# Reshaping a minibinder against a DUF86 domain-containing protein

The starting design was a 63-residue minibinder with three helices, and it had no reliable placement on its target, a DUF86 domain-containing protein from a Patescibacteria bacterium. All structures here were computed, and all outcomes are predictions rather than measurements.

Target sequence: MTKILKEKLEEKKDKLLEIYNGLKKLQKLSLKEIKDNKEHFWAVNYGLVVAIEAILDIGQYILSDKGIKAESYSKIIPLLVQEKVLPKKYAEKIKGMVNFRNTAVHAYLGLNENLVYKFLHNDIEDFKNFLKYIQKVKKSQCREW

Starting design: MTAKEKFEEAREKLLKYYKENPDPDSPEFNKLLRELFKAFLDWREEDPGGEVSEAAKIMQKFL

Modelled complex:
């Protein structure tokens, strides 16, 4: 991986980490506060959506560096498993990321506060765990210094 | 058009797009979501006596 490509990947990882830290701060919100205040609901929902986008952007960047073109966002996670970037069990846990974006649209329509709360409180560690798996990819490649 | 009306228009635009194009993988879907959140923040800032909540401020930087 070239020095320029390594720097761009670190920027994307830092962005995901910043979004994760923002979501951690929002874990203070109760289910009632999310249901009763649209500003809370929409901030959490937007944070979850942009975290998923950051994961997919990192995944696409890794695949591109390997000379692999994902034909759609739905192919990114399966290809990362094929390339041994992600373990199969972890990928199955997070394969609902694209489906979560659909859920996020329903949440903006006021349909899914319970799921947004559940995802915020139970599942955002999956975003941080993604960073652990992609760190292994960096270490296994030929370094460019 | 008021900031609230602009927000509601952005919401209806996203809903219409999703009903016609139920593909969450599209860049247009992501663009419409960002536009909706931005319009929401604009509405809350322009609302008399209103202010953007701390939660919204935390996520605003990722627009």
């Amino acid at each position: 991986m070239t020095k320029i490509l390594k720097e761009k990947l670190e920027e994307k990882k830092d962005k995901l980490l910043e979004i994760y830290n923002g979501l951690k701060k929002l874990q203070k919100l109760s289910l009632k506060e999310i249901k009763d205040n649209k500003e809370h609901f929409w901030a959490v929902n937007y944070g979850l959506v942009v975290a998923i986008e950051a994961i997919l952007d990192i995944g696409q960047y890794i695949l591109s560096d390997k000379g692999i073109k994902a034909e759609s966002y739905s192919k990114i996670i399966p290809l990362l498993v094929q390339e041994k970037v992600l373990p199969k069990k972890y990928a199955e846990k997070i394969k609902g990321m694209v489906n979560f974006r659909n859920t996020a649209v329903h949440a903006y329509l006021g349909l899914n506060e319970n799921l947004v709360y559940k995802f915020l409180h139970n599942d955002i560690e999956d975003f941080k765990n993604f960073l652990k798996y992609i760190q292994k990819v960096k270490k296994s490649q030929c370094r460019e210094w | 058009m008021t900031a609230k009306e602009k927000f509601e228009e952005a919401r209806e635009k996203l809903l219409k797009y999703y009903k016609e194009n139920p593909d969450p993988d599209s860049p247009e879907f992501n663009k419409l979501l960002r536009e909706l959140f931005k319009a929401f923040l604009d509405w809350r800032e322009e609302d008399p006596g209103g202010e953007v909540s701390e939660a919204a401020k935390i996520m605003q930087k990722f627009l």

Each round made replacements in the template, meaning the best design up to that point, and was judged against it. Replacements always refer to the binder.

## Round 1: D25->E

D25->E was predicted to be neutral, and the template stayed unchanged. The replacement lengthened an acidic side chain in the loop between helices 1 and 2 while preserving its charge. Neither version had a dependable pose, so their contacts could not be compared.

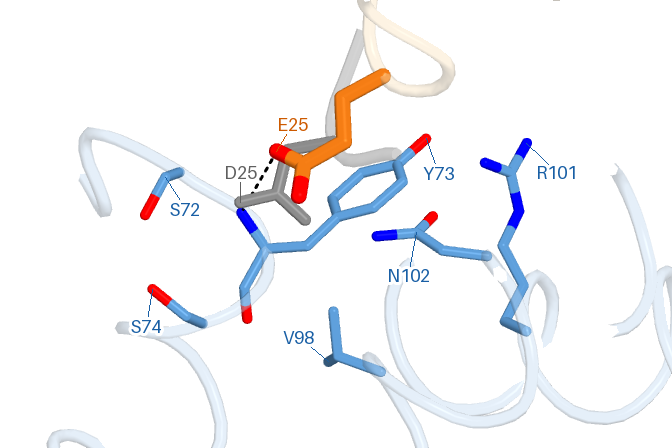
D25->E, with the old side chain in gray, the new one in orange, and target residues including S72, S74 and R101 in blue. Here and below, any dashes link polar atoms that lie close in one sampled model; a bond that most other predictions lack is treated as absent in the text.

## Round 2: R11->K and A55->L

Together, R11->K and A55->L were predicted to be deleterious and were discarded. The first kept a positive charge in helix 1, and the second added hydrophobic bulk to helix 3. With the binder's placement still uncertain, no contact explained the decline, and neither replacement could be singled out.

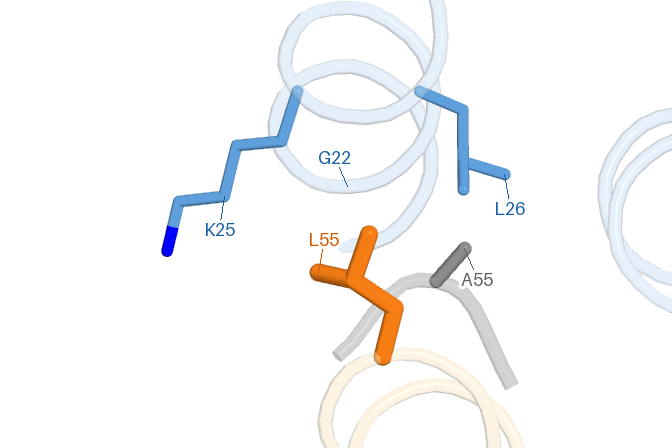
A55->L near target G22, K25 and L26, with the old binder overlaid on the new pose.

## Round 3: M59->L

The prediction for M59->L was essentially neutral, so methionine remained. Leucine offered a branched hydrophobic side chain in place of a flexible one in helix 3, but the binder still found no well-defined position.

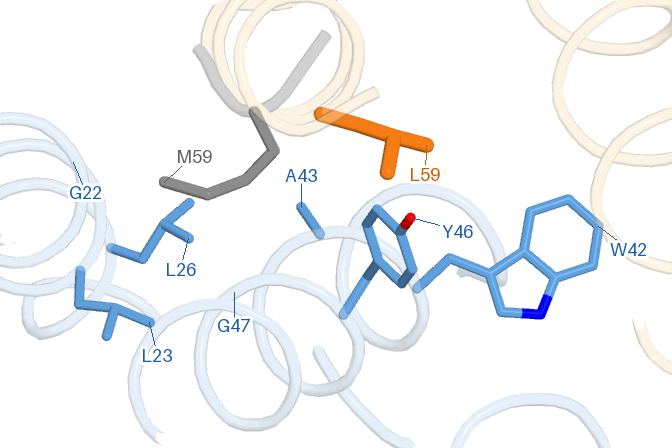
M59->L among target L23, L26, A43 and Y46.

## Round 4: F29->P

F29->P was predicted to be beneficial and entered the template. The previous design had lacked a reliable pose, and the new proline made no consistent contact with the target, so direct interactions did not explain the gain. Position 29 lay near the start of helix 2, where proline is often well tolerated. Its rigid ring may have helped set the geometry of the helix and the preceding loop.

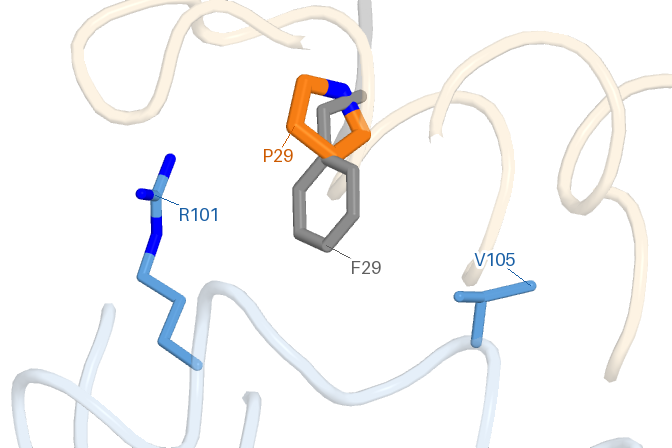
F29->P, shown with target R101 and V105.

## Round 5: P22->R

P22->R was predicted to leave the complex about as stable as before and was not retained. Neither residue at this loop position engaged the target consistently, which may be why such a large chemical change mattered so little.

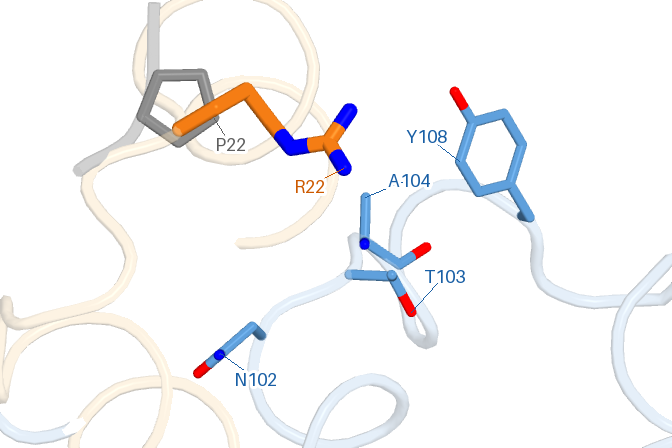
P22->R, shown with target N102, T103, A104 and Y108.

## Round 6: F7->Y and A55->P

The pair F7->Y and A55->P was predicted to stabilize the complex, and both were carried forward. In helix 1, F7 had rested against target W42, whereas tyrosine only grazed it. In helix 3, A55 had merely brushed target L26, L29, H40 and A43, while proline nestled against the first three. Elsewhere, binder F40 and R44 gained contacts with target K38 and E39, respectively.

Proline's compact nonpolar ring plausibly suited the leucine-lined patch, although the effects of the two replacements could not be separated.

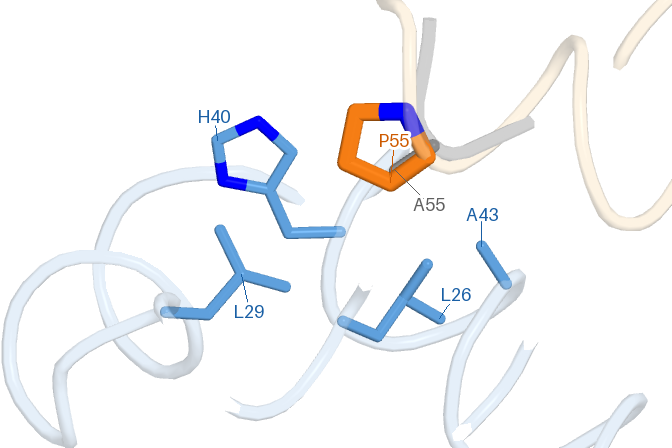
A55->P beside target L26, L29, H40 and A43.

## Round 7: D25->P

D25->P was predicted to destabilize the complex and was rejected. The loop aspartate had hydrogen-bonded to target S72 and S74, including the S74 backbone. Proline, whose side chain cannot form such bonds, made only glancing contacts there.

Binder D23 took over bonds to both serines, but the backbones of binder P24 and S26 lost theirs to target R101, and binder L33 left target W42. The loop appeared to have rearranged at a cost to the wider interface.

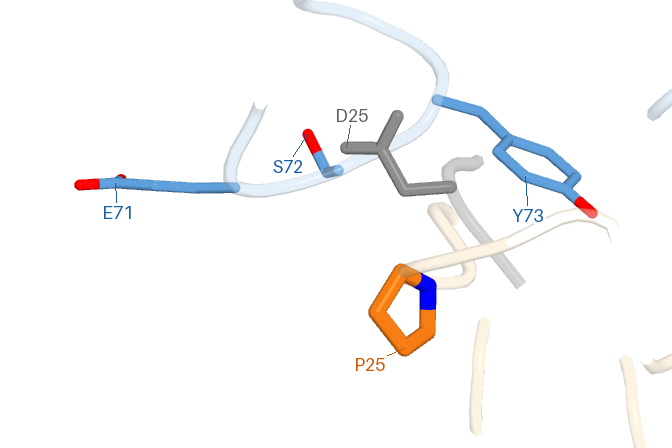
D25->P near target E71, S72 and Y73, with the old binder overlaid on the new pose.

## Round 8: L15->N and R34->Y

Combining L15->N with R34->Y was predicted to be deleterious, and the template was kept. In helix 1, leucine's faint contact with target Y108 gave way to asparagine lying against target L109. In helix 2, tyrosine preserved arginine's packing against target Y46 but lost its hydrogen bond. That loss may have mattered, as may asparagine's poor helix-forming tendency.

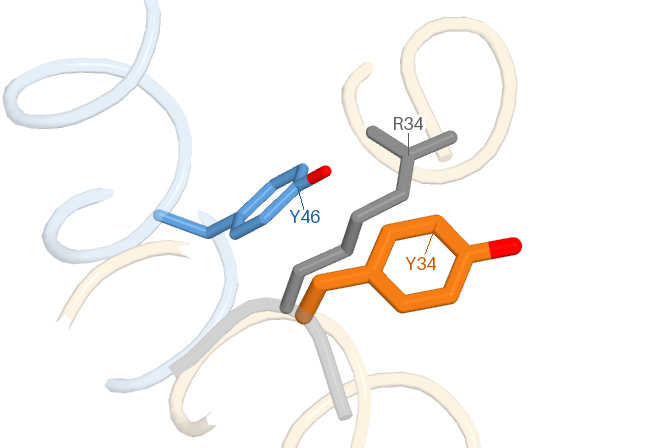
R34->Y next to target Y46.

## Round 9: L36->W

L36->W was predicted to be strongly deleterious and was dropped. Leucine in helix 2 had sat against target W42, and tryptophan reached target Y108 as well. However, binder P24 lost its backbone bond to target R101, and binder F40 and R44 lost their packing against target K38 and E39. The bulky ring probably shifted the binder, disrupting more than it added.

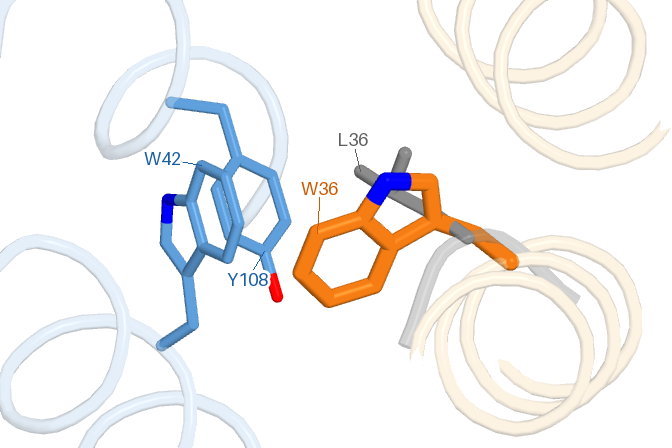
L36->W with target W42 and Y108.

## Round 10: S26->V and P55->M

S26->V with P55->M was predicted to destabilize the complex greatly, so neither was kept. Valine in the loop lost the backbone hydrogen bond that serine had made to target R101, and neighboring binder D25 lost its bonds to target S74. In helix 3, methionine retained proline's contact with target L26 but not those with L29 and H40. Either region could have accounted for the decline.

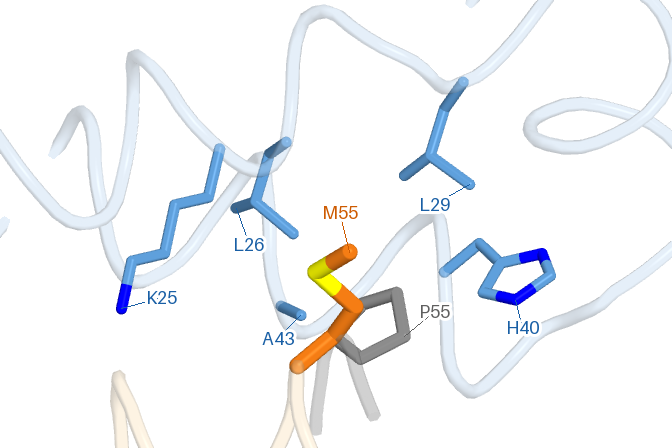
P55->M near target L26, L29 and H40.

## Round 11: F37->R

For F37->R, the predicted effect was severely deleterious, and phenylalanine stayed. Its ring in helix 2 had lain against target W42, A43 and Y46. With arginine, the binder no longer had a credible pose, suggesting that this hydrophobic surface poorly accommodated a flexible, charged side chain.

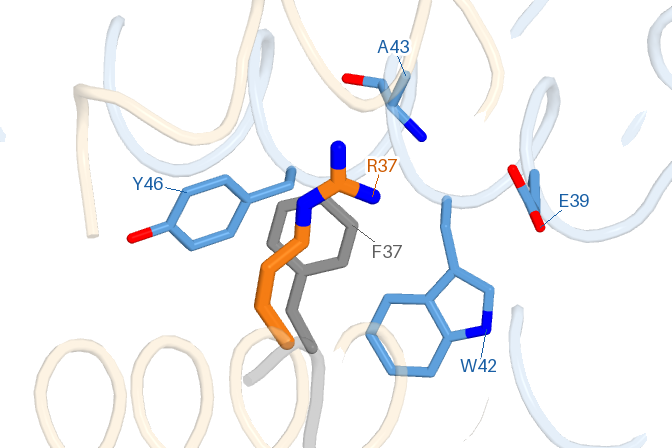
F37->R with target E39, W42, A43 and Y46.

## Round 12: M59->V

M59->V was predicted to be deleterious and was set aside. Methionine had extended from helix 3 among target G22, L23, L26, A43 and G47, whereas valine met only A43 and Y46. Binder F40 and R44 also lost packing contacts. Valine was probably too short to fill the space beside the target's glycines. Leucine's neutral result in round 3 offered little guidance, since that template had no settled pose.

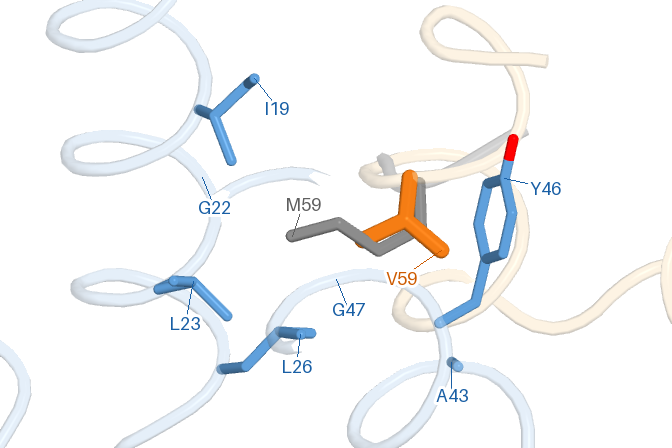
M59->V among target G22, L23, L26, A43, Y46 and G47.

## Round 13: R11->V

R11->V was predicted to destabilize the complex sharply and was not adopted. Arginine in helix 1 had leaned on target Y108, while the valine variant could not be placed reliably. Valine's short reach and its β-branching, which is unfavorable in helices, were both possible causes.

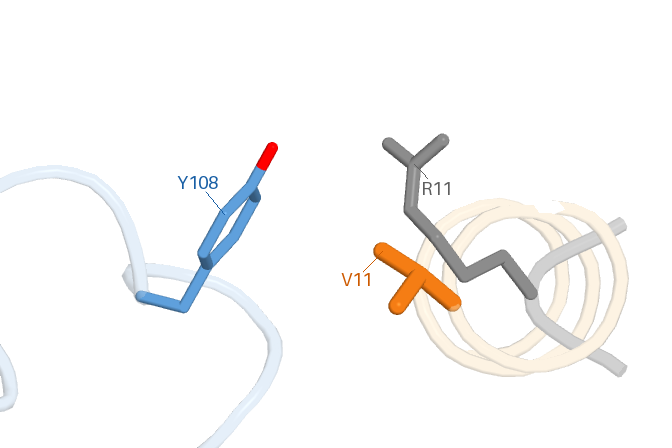
R11->V, shown with target Y108.

## Round 14: R11->Y

R11->Y was predicted to be beneficial, giving a new template. Tyrosine exchanged arginine's contact with target Y108 for one with target W42, and binder L15 came to rest on target A107. Alongside the valine result, this suggested that position 11 needed reach and packing surface more than a positive charge.

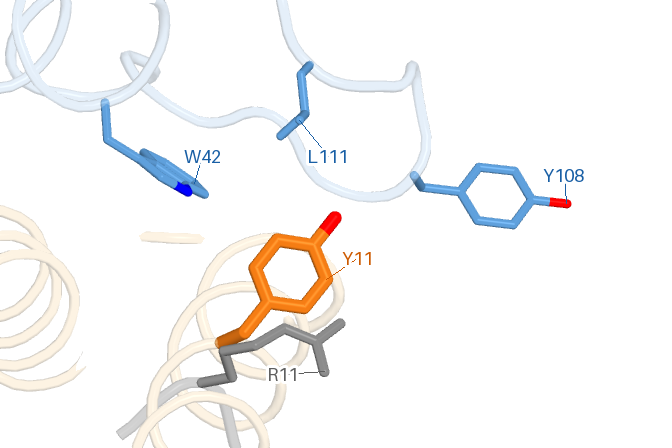
R11->Y near target W42, Y108 and L111.

## Round 15: P29->F and F37->Y

P29->F and F37->Y, both in helix 2, were jointly predicted to be highly deleterious and were discarded. Proline had only skimmed target N102, while the restored phenylalanine pressed against target R101 and V105. Tyrosine at 37 kept target W42 and Y46 but lost A43.

Binder Y7 also lost a hydrogen bond to target W42, binder Y11 moved from W42 to target Y108, and binder L15 left target A107. Reversing round 4 may have hurt, and the added hydroxyl may have fitted poorly near A43, but their shares were unresolved.

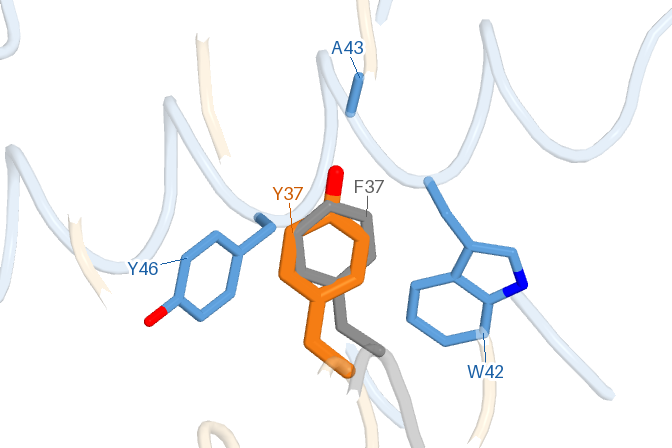
F37->Y beside target W42, A43 and Y46.

## Round 16: R44->I and E51->Q

R44->I plus E51->Q was predicted to stabilize the complex, and both joined the template. Isoleucine in helix 2 still lay against target E39 but gave up arginine's salt bridge to it. Loop residue 51 touched E39 only lightly before and after, and binder L15 lost its contact with target A107.

These contacts did not explain the improvement. Removing a negative charge near E39 may have eased repulsion, but neither replacement was tested alone.

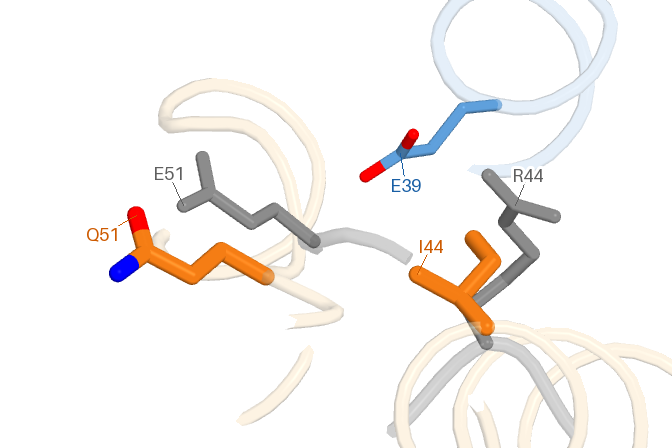
R44->I and E51->Q around target E39.

## Round 17: F37->L and K61->R

F37->L with K61->R was predicted to be strongly destabilizing, and the template stood. Leucine held on to target Y46 but lost W42 and A43. In helix 3, arginine turned lysine's marginal contact with target E18 into a salt bridge. Meanwhile, binder Y7 lost its hydrogen bond to target W42, and binder Y18 and N30 lost contacts with target R101.

Removal of the aromatic ring seemed the likelier cause, consistent with round 11, though the pairing left this uncertain.

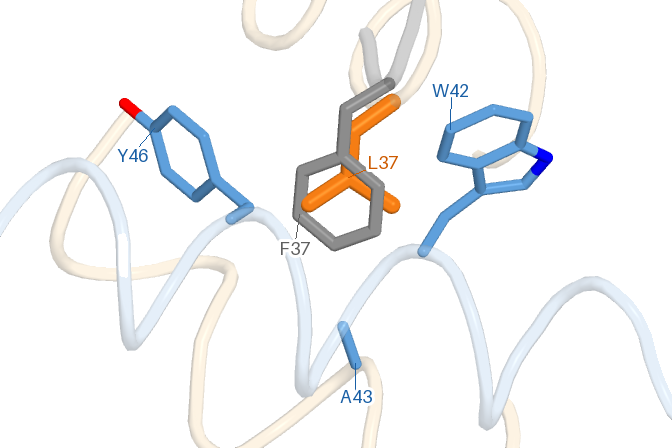
F37->L beside target W42, A43 and Y46.

## The final design

The best design came from round 16 and carried F7->Y, R11->Y, F29->P, R44->I, E51->Q and A55->P. It had a confidently modeled interface and was predicted to be far better than the start.

Final sequence: MTAKEKYEEAYEKLLKYYKENPDPDSPEPNKLLRELFKAFLDWIEEDPGGQVSEPAKIMQKFL

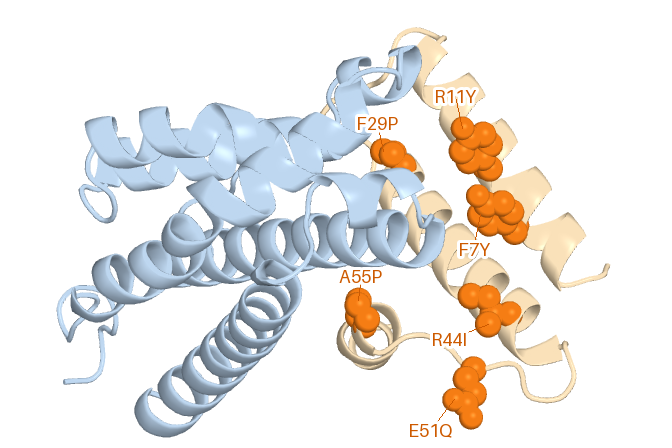
The final complex, with the target in pale blue, the binder in pale orange, and side chains that differ from the start as orange spheres.

## What the predictions favored

The predictions favored a hydrophobic center built around target W42, A43 and Y46. Binder F37 spanned all three, while binder Y7, Y11, L33, L36 and F40 gathered around W42. The preferred side chains were phenylalanine at 37, a long aromatic at 11 and a moderately sized leucine at 36.

On helix 3, they favored compact P55 against target L26, L29 and H40, and long, unbranched M59 reaching toward target G22 and G47. Polar groups secured the surroundings: binder D25 hydrogen-bonded to target S72 and S74, binder R34 to target Y46, and the binder P24 backbone to target R101. Binder N30 and R34 also engaged target E53, while binder I44 and S53 met target E39. Proline was preferred at 29 despite making little contact.

The changes to avoid were replacing F37, enlarging L36 to tryptophan, shortening 11 or 59 to valine, and disturbing the loop around D25. Several rejected designs gained a local contact while losing others farther away, so a new contact alone was a poor guide to predicted binding.